# Reading a minibinder's interface with a bacterial killer protein

Our target is a bacterial plasmid maintenance system killer protein, or possibly one domain of it: MIQSFADKRTQELYSKGESKKLPSDVASRAARKLEYVNLATQLEDLKVPPGNRLHPLSGKRQGQHAISINDQWRICFRFEDGDAYDVEICDYH

And here is our starting minibinder, 67 residues long: NMSPAERRRKKRRFRVWLPDEEAELRELQRIEREEGASMPGGERAKLAELRRLYQRIVAYFRAIIAQ

Predicted starting complex, target first:
């Protein structure tokens, strides 16, 4: 389950299902994928569907993972013991 | 730990999304039924994992909508 968000935008998108700070198609896809993150009980649950492109992050985000929203956007998070922390919608650039 | 307003919005979104999730589940079940025997075992196992994920998603969406 999602236990925390890294920013207010991501928290508001999850609770409201929309955001004026994101393109509307990105917001809709992200809101749906956040429900997948919330339902995940182990990190491997997020390896499917393959379009998620689940991968670990490095550098400043070492210890985090990401799943893709599209070519420009991803959901970043830490996953520990069936829970997701510091969930954040990130621009690749 | 949703507020009543958050629950109503989630219910509404799930009603919009549910047909897509159901369509994906039906397609996965069809592939398992019609093509599963001809798949390599590793590919078949991944298909079953994906089908189980969509079963959980659909069940969760239906449960929230039904409340």
């Amino acid at each position: 389950m999602i236990q925390s968000f890294a920013d207010k935008r991501t928290q508001e998108l999850y609770s409201k299902g929309e955001s004026k700070k994101l393109p509307s198609d990105v917001a809709s896809r992200a809101a749906r994928k956040l429900e997948y993150v919330n339902l995940a009980t182990q990190l491997e649950d997020l390896k499917v569907p393959p379009g998620n492109r689940l991968h670990p992050l490095s550098g400043k985000r070492q210890g985090q993972h990401a799943i893709s929203i599209n070519d420009q956007w991803r959901i970043c998070f830490r996953f520990e013991d069936g829970d997701a922390y510091d969930v954040e919608i990130c621009d690749y650039h | 730990n949703m507020s009543p307003a958050e629950r109503r919005r989630k219910k509404r979104r799930f009603r919009v999304w549910l047909p897509d999730e159901e369509a994906e589940l039906r397609e996965l079940q069809r592939i398992e039924r019609e093509e599963g025997a001809s798949m390599p075992g590793g590919e078949r196992a991944k298909l079953a994992e994906l089908r189980r994920l969509y079963q959980r998603i659909v069940a969760y969406f239906r449960a929230i909508i039904a409340q």

Let's look at the site. Binder helix 1 lies against target residues Y14 to G17 and a helical stretch carrying A31, R32, E35 and Y36. Binder helix 2 continues from the target's Y36 across L39 to D45 and V48.

Every structure and effect here comes from computation, with no experimental confirmation. We compare each mutant with the template, meaning the best design so far.

## 1. D to E at position 20

We begin in helix 1, where binder D20 forms a salt bridge with target R32. From what the model says, lengthening it to E likely has no effect on binding. E20 keeps the bridge and also rests against R32, so either acid seems able to reach. The template stays.

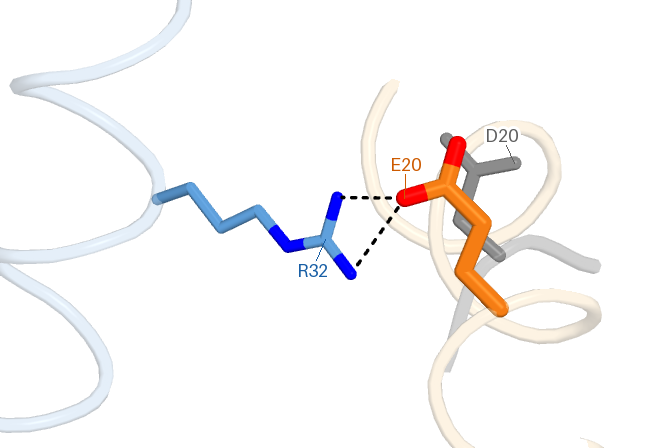
D to E at position 20 beside target R32, with the old side chain gray, the new one orange and the target blue. Dashes in these pictures mark polar contacts in a single prediction; the text counts only contacts that most of the models share.

## 2. E to W at position 21

Next door, binder E21 also pairs with target R32, while touching and hydrogen bonding to target Y36. According to the prediction, W makes the binder far worse at holding the target. No reliable complex emerges, so we can only infer that a bulky, uncharged ring is a poor replacement for the acid. We keep E21.

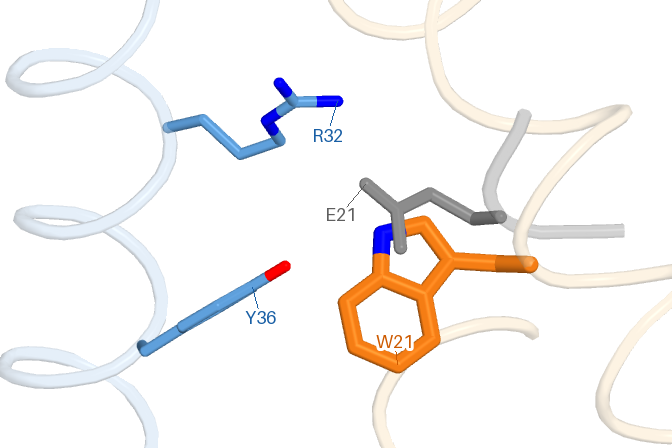
E to W at position 21, with target R32 and Y36.

## 3. W to Y at position 17, L to R at position 53

Binder W17 lies against target A31 and R32, and binder L53 against target V48. Introduce both substitutions and what you get is a large predicted decline in binding.

Y17 touches R32 and hydrogen bonds to its backbone but loses A31, while R53 meets target D45 and V48. Binder E6 and R13 even gain polar contacts with target S15 and E35, respectively. The contacts don't readily explain the drop, and we can't assign it to either substitution. Neither is kept.

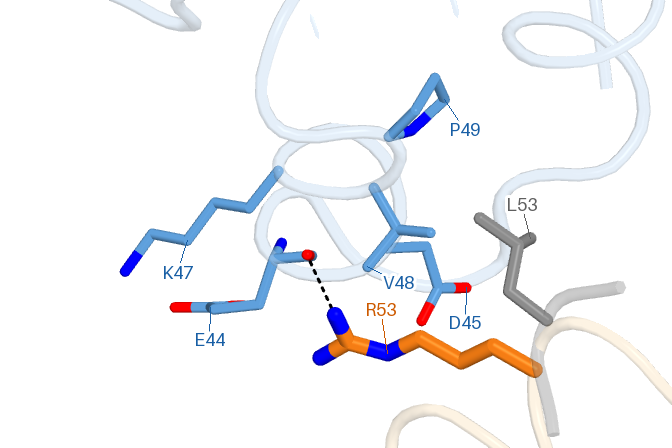
L to R at position 53, near target D45 and V48.

## 4. E to H at position 49

Binder E49, in helix 2, has no stable contact with the target. Put H there, and predicted binding strengthens. H49 sits against target Q42 and hydrogen bonds to D45, while binder Y54 now reaches target Y36. Plausibly, we have replaced an acid that repels D45 with a partner for it. This becomes the template.

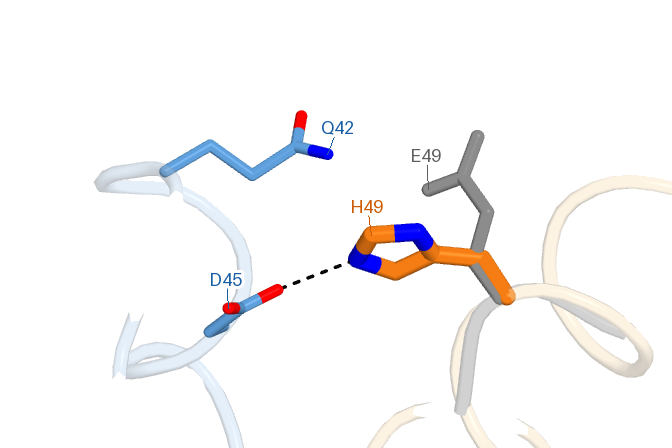
E to H at position 49, with target Q42 and D45 and the old binder laid onto the new pose.

## 5. E to I at position 21

Back to binder E21, the partner of target R32 and Y36. From what the model says, I here likely diminishes binding sharply. I21 still touches R32, but the salt bridge and hydrogen bond vanish, and binder Y54 loses Y36. With two differently sized nonpolar residues faring badly, the acid's polar contacts look like the reason. We keep E21.

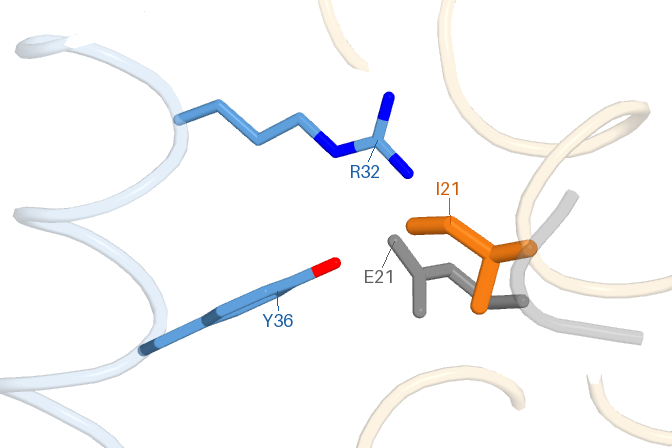
E to I at position 21, with target R32 and Y36.

## 6. E to M at position 6

Binder E6, early in helix 1, rests on target S15. According to the prediction, M makes the binder no better or worse at holding the target. M6 reaches target Y14 as well as S15, but extra contact at this edge apparently adds little. The template is unchanged.

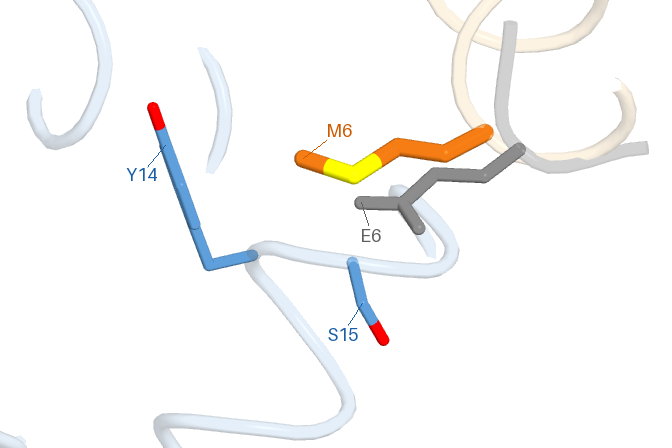
E to M at position 6, with target Y14 and S15.

## 7. R to Q at position 9

In this template, binder R9 lies along target K16 and hydrogen bonds to its backbone. Introduce Q and you get essentially no shift in predicted binding. Q9 still touches K16 without the hydrogen bond, suggesting that both the bond and the charge are dispensable. We stay with R9.

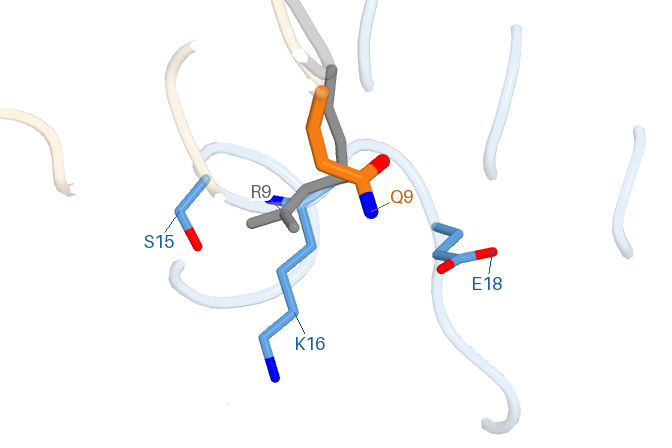
R to Q at position 9, with target S15, K16 and E18.

## 8. L to V at position 53

Binder L53, in helix 2, currently leans on target D45. Shorten it to V, and modelled binding strengthens. V53 keeps that contact, while binder H49 shifts from target Q42 to E44 and binder Y54 leaves target Y36. Perhaps the smaller side chain lets the helix settle more comfortably, though the contacts alone don't establish that. This is our new template.

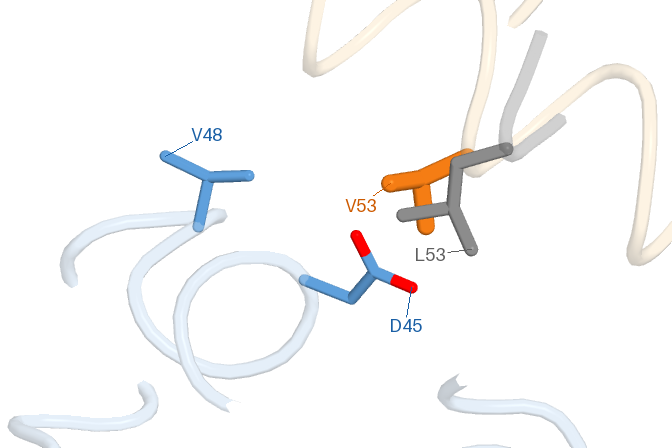
L to V at position 53, with target D45 and V48.

## 9. E to M at position 6, alongside V53

Binder E6 still rests on target S15 in the updated template. From what the model says, M likely has no effect on binding here either. Again it touches target Y14 and S15, reinforcing the idea of a tolerant edge. We keep E6.

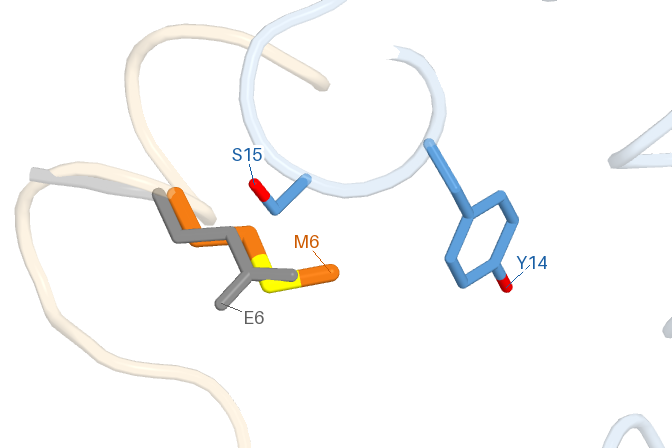
E to M at position 6, beside target Y14 and S15.

## 10. E to S at position 6, H to N at position 49

Binder E6 touches target S15, while binder H49 lies against target E44 and hydrogen bonds to D45. According to the prediction, this pair makes the binder worse at holding the target.

S6 only grazes S15, and N49 finds no lasting partner. Binder R9 also loses target K16, and binder K10 loses its bonds to target Y14 and E35. Losing H49 is a plausible cause, given mutant 4, but both helices shed contacts and both substitutions may contribute. The template stays.

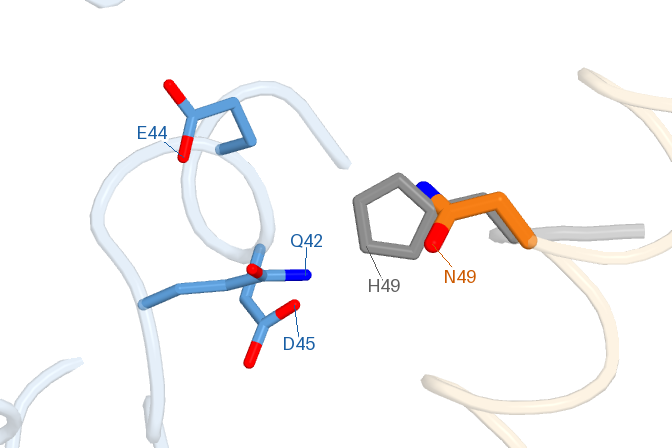
H to N at position 49, with target Q42, E44 and D45.

## 11. E to A at position 6, W to R at position 17

Here we change binder E6, on target S15, together with binder W17, on target A31 and R32. Introduce both and what you get is a steep decline in predicted binding. The model cannot place the binder with confidence. Repulsion between R17 and target R32 is a reasonable guess, although this mutant doesn't isolate it. We keep neither.

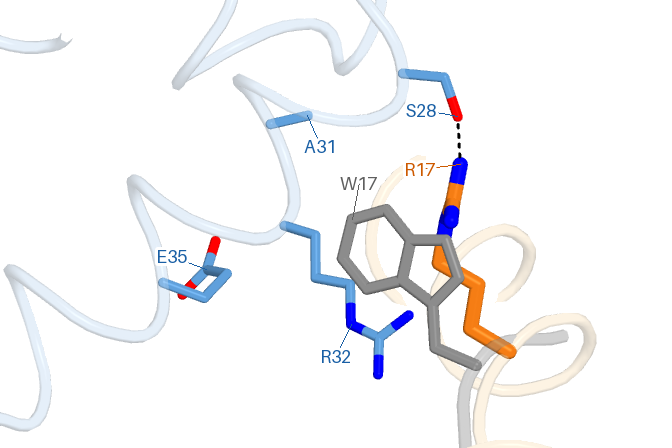
W to R at position 17, with target S28, A31, R32 and E35.

## 12. F to R at position 14

Binder F14, in helix 1, sets its ring against target E35. Put R there, and computed binding weakens greatly. You might expect a salt bridge with E35, but there is no dependable structure to inspect. The ring probably provides a fit that a flexible, charged side chain cannot. F14 stays.

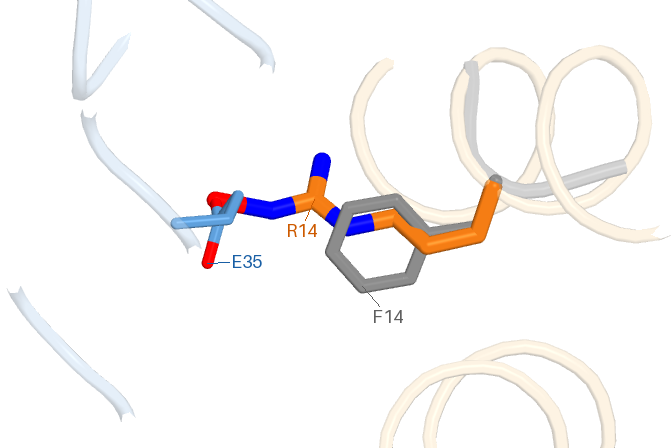
F to R at position 14, with target E35.

## 13. K to E at position 10, R to K at position 13

Binder K10 hydrogen bonds to target Y14 and pairs with E35. Binder R13 bonds to the backbone of target K16 and touches G17. From what the model says, these substitutions likely diminish binding severely.

The binder's placement becomes uncertain. E10 may repel E35, and K13 may lack arginine's hydrogen bonding geometry, but we can't separate the two. Neither goes forward.

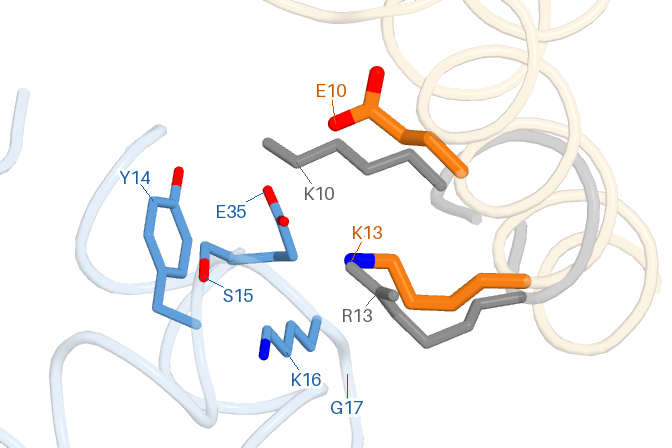
K to E at position 10 and R to K at position 13, with target Y14 to G17 and E35.

## 14. I to K at position 57, F to Y at position 61

In helix 2, binder I57 contacts target Y36 and L39, and binder F61 contacts target E35. According to the prediction, the pair leaves the binder about as good at holding the target.

K57 keeps both neighbors, presumably through its hydrocarbon stem, while Y61 just brushes target E35, Y36 and L39. Binder Y54 gains target V48, and binder E21 no longer presses against Y36. The template stays.

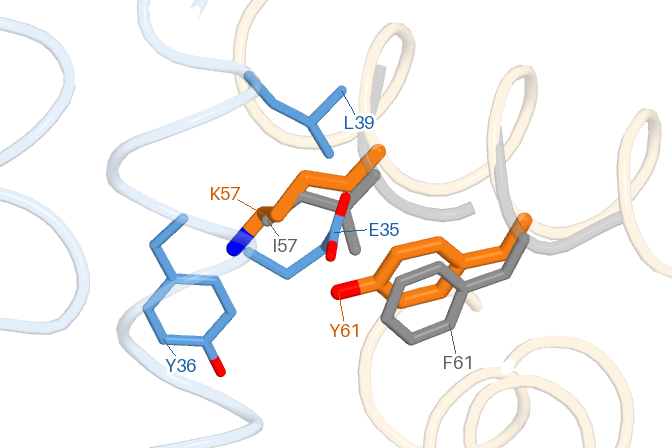
I to K at position 57 and F to Y at position 61, with target E35, Y36 and L39.

## 15. R to Y at position 9, W to Q at position 17

Binder R9 touches target K16, and binder W17 covers target A31 and R32. Introduce both substitutions and you get no real shift in predicted binding.

Y9 spreads over target S15 to G17, while Q17 retains only R32. Binder K10 gains contact with target Y14, including its backbone, binder R13 trades target K16 and G17 for the backbone of A31, and binder D20 loses its bridge to R32. Gains may offset losses, so W17 is replaceable in at least this setting. We keep the template.

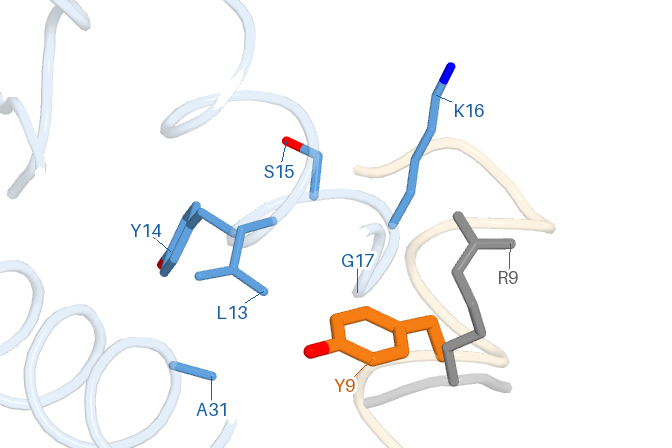
R to Y at position 9, near target S15, K16 and G17.

## 16. L to A at position 50, F to Y at position 61

Binder L50 sits on target V48, and binder F61 on target E35. Make both substitutions, and predicted binding strengthens.

A50 still touches V48, binder Y54 joins it, and Y61 only skims target R32, E35 and Y36. The smaller A50 may ease the fit around V48. But Y54 also reaches V48 in mutants 10 and 14 without an overall benefit, and A50 is never tested alone. We credit the pair and carry both forward.

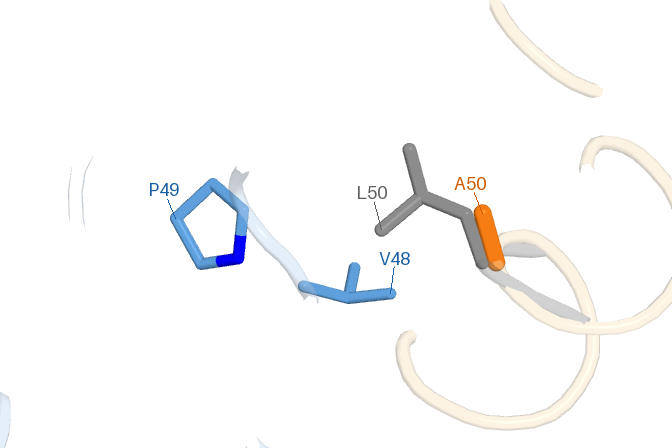
L to A at position 50, with target V48 and P49.

## The resulting design

Mutant 16 is our best overall, with far better predicted binding than the start and a confidently modelled interface. It carries E to H at position 49, L to A at position 50, L to V at position 53 and F to Y at position 61, all in helix 2.

Here is its sequence: NMSPAERRRKKRRFRVWLPDEEAELRELQRIEREEGASMPGGERAKLAHARRVYQRIVAYYRAIIAQ

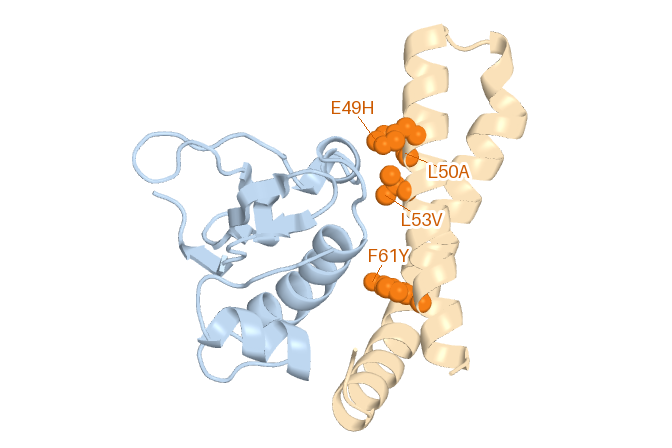
The whole final complex, with the target pale blue, the binder pale orange and side chains that differ from the start as orange spheres.

## What this target wants

On binder helix 1, the predictions favor an acid at position 21 for target R32 and Y36, and the ring of F14 against target E35. They support keeping K10 and R13, tested only together, for target E35 and the Y14 to G17 stretch. Position 20 accepts either acid, and positions 6 and 9 look tolerant. W17 suits target A31 and R32, though Q serves when accompanied by Y9.

On binder helix 2, they favor H49 as a hydrogen bonding partner for target D45, and small nonpolar residues near target V48: V53, and A50 as tested with Y61. Binder Y54 on V48, R56 paired with D45, and I57 and Y60 around target L39 complete the modelled interface.

Finally, the predictions argue against nonpolar residues at binder position 21 and R at 14. With less certainty, because these come in paired substitutions, they also discourage E at 10, Y or R at 17, N at 49 and R at 53.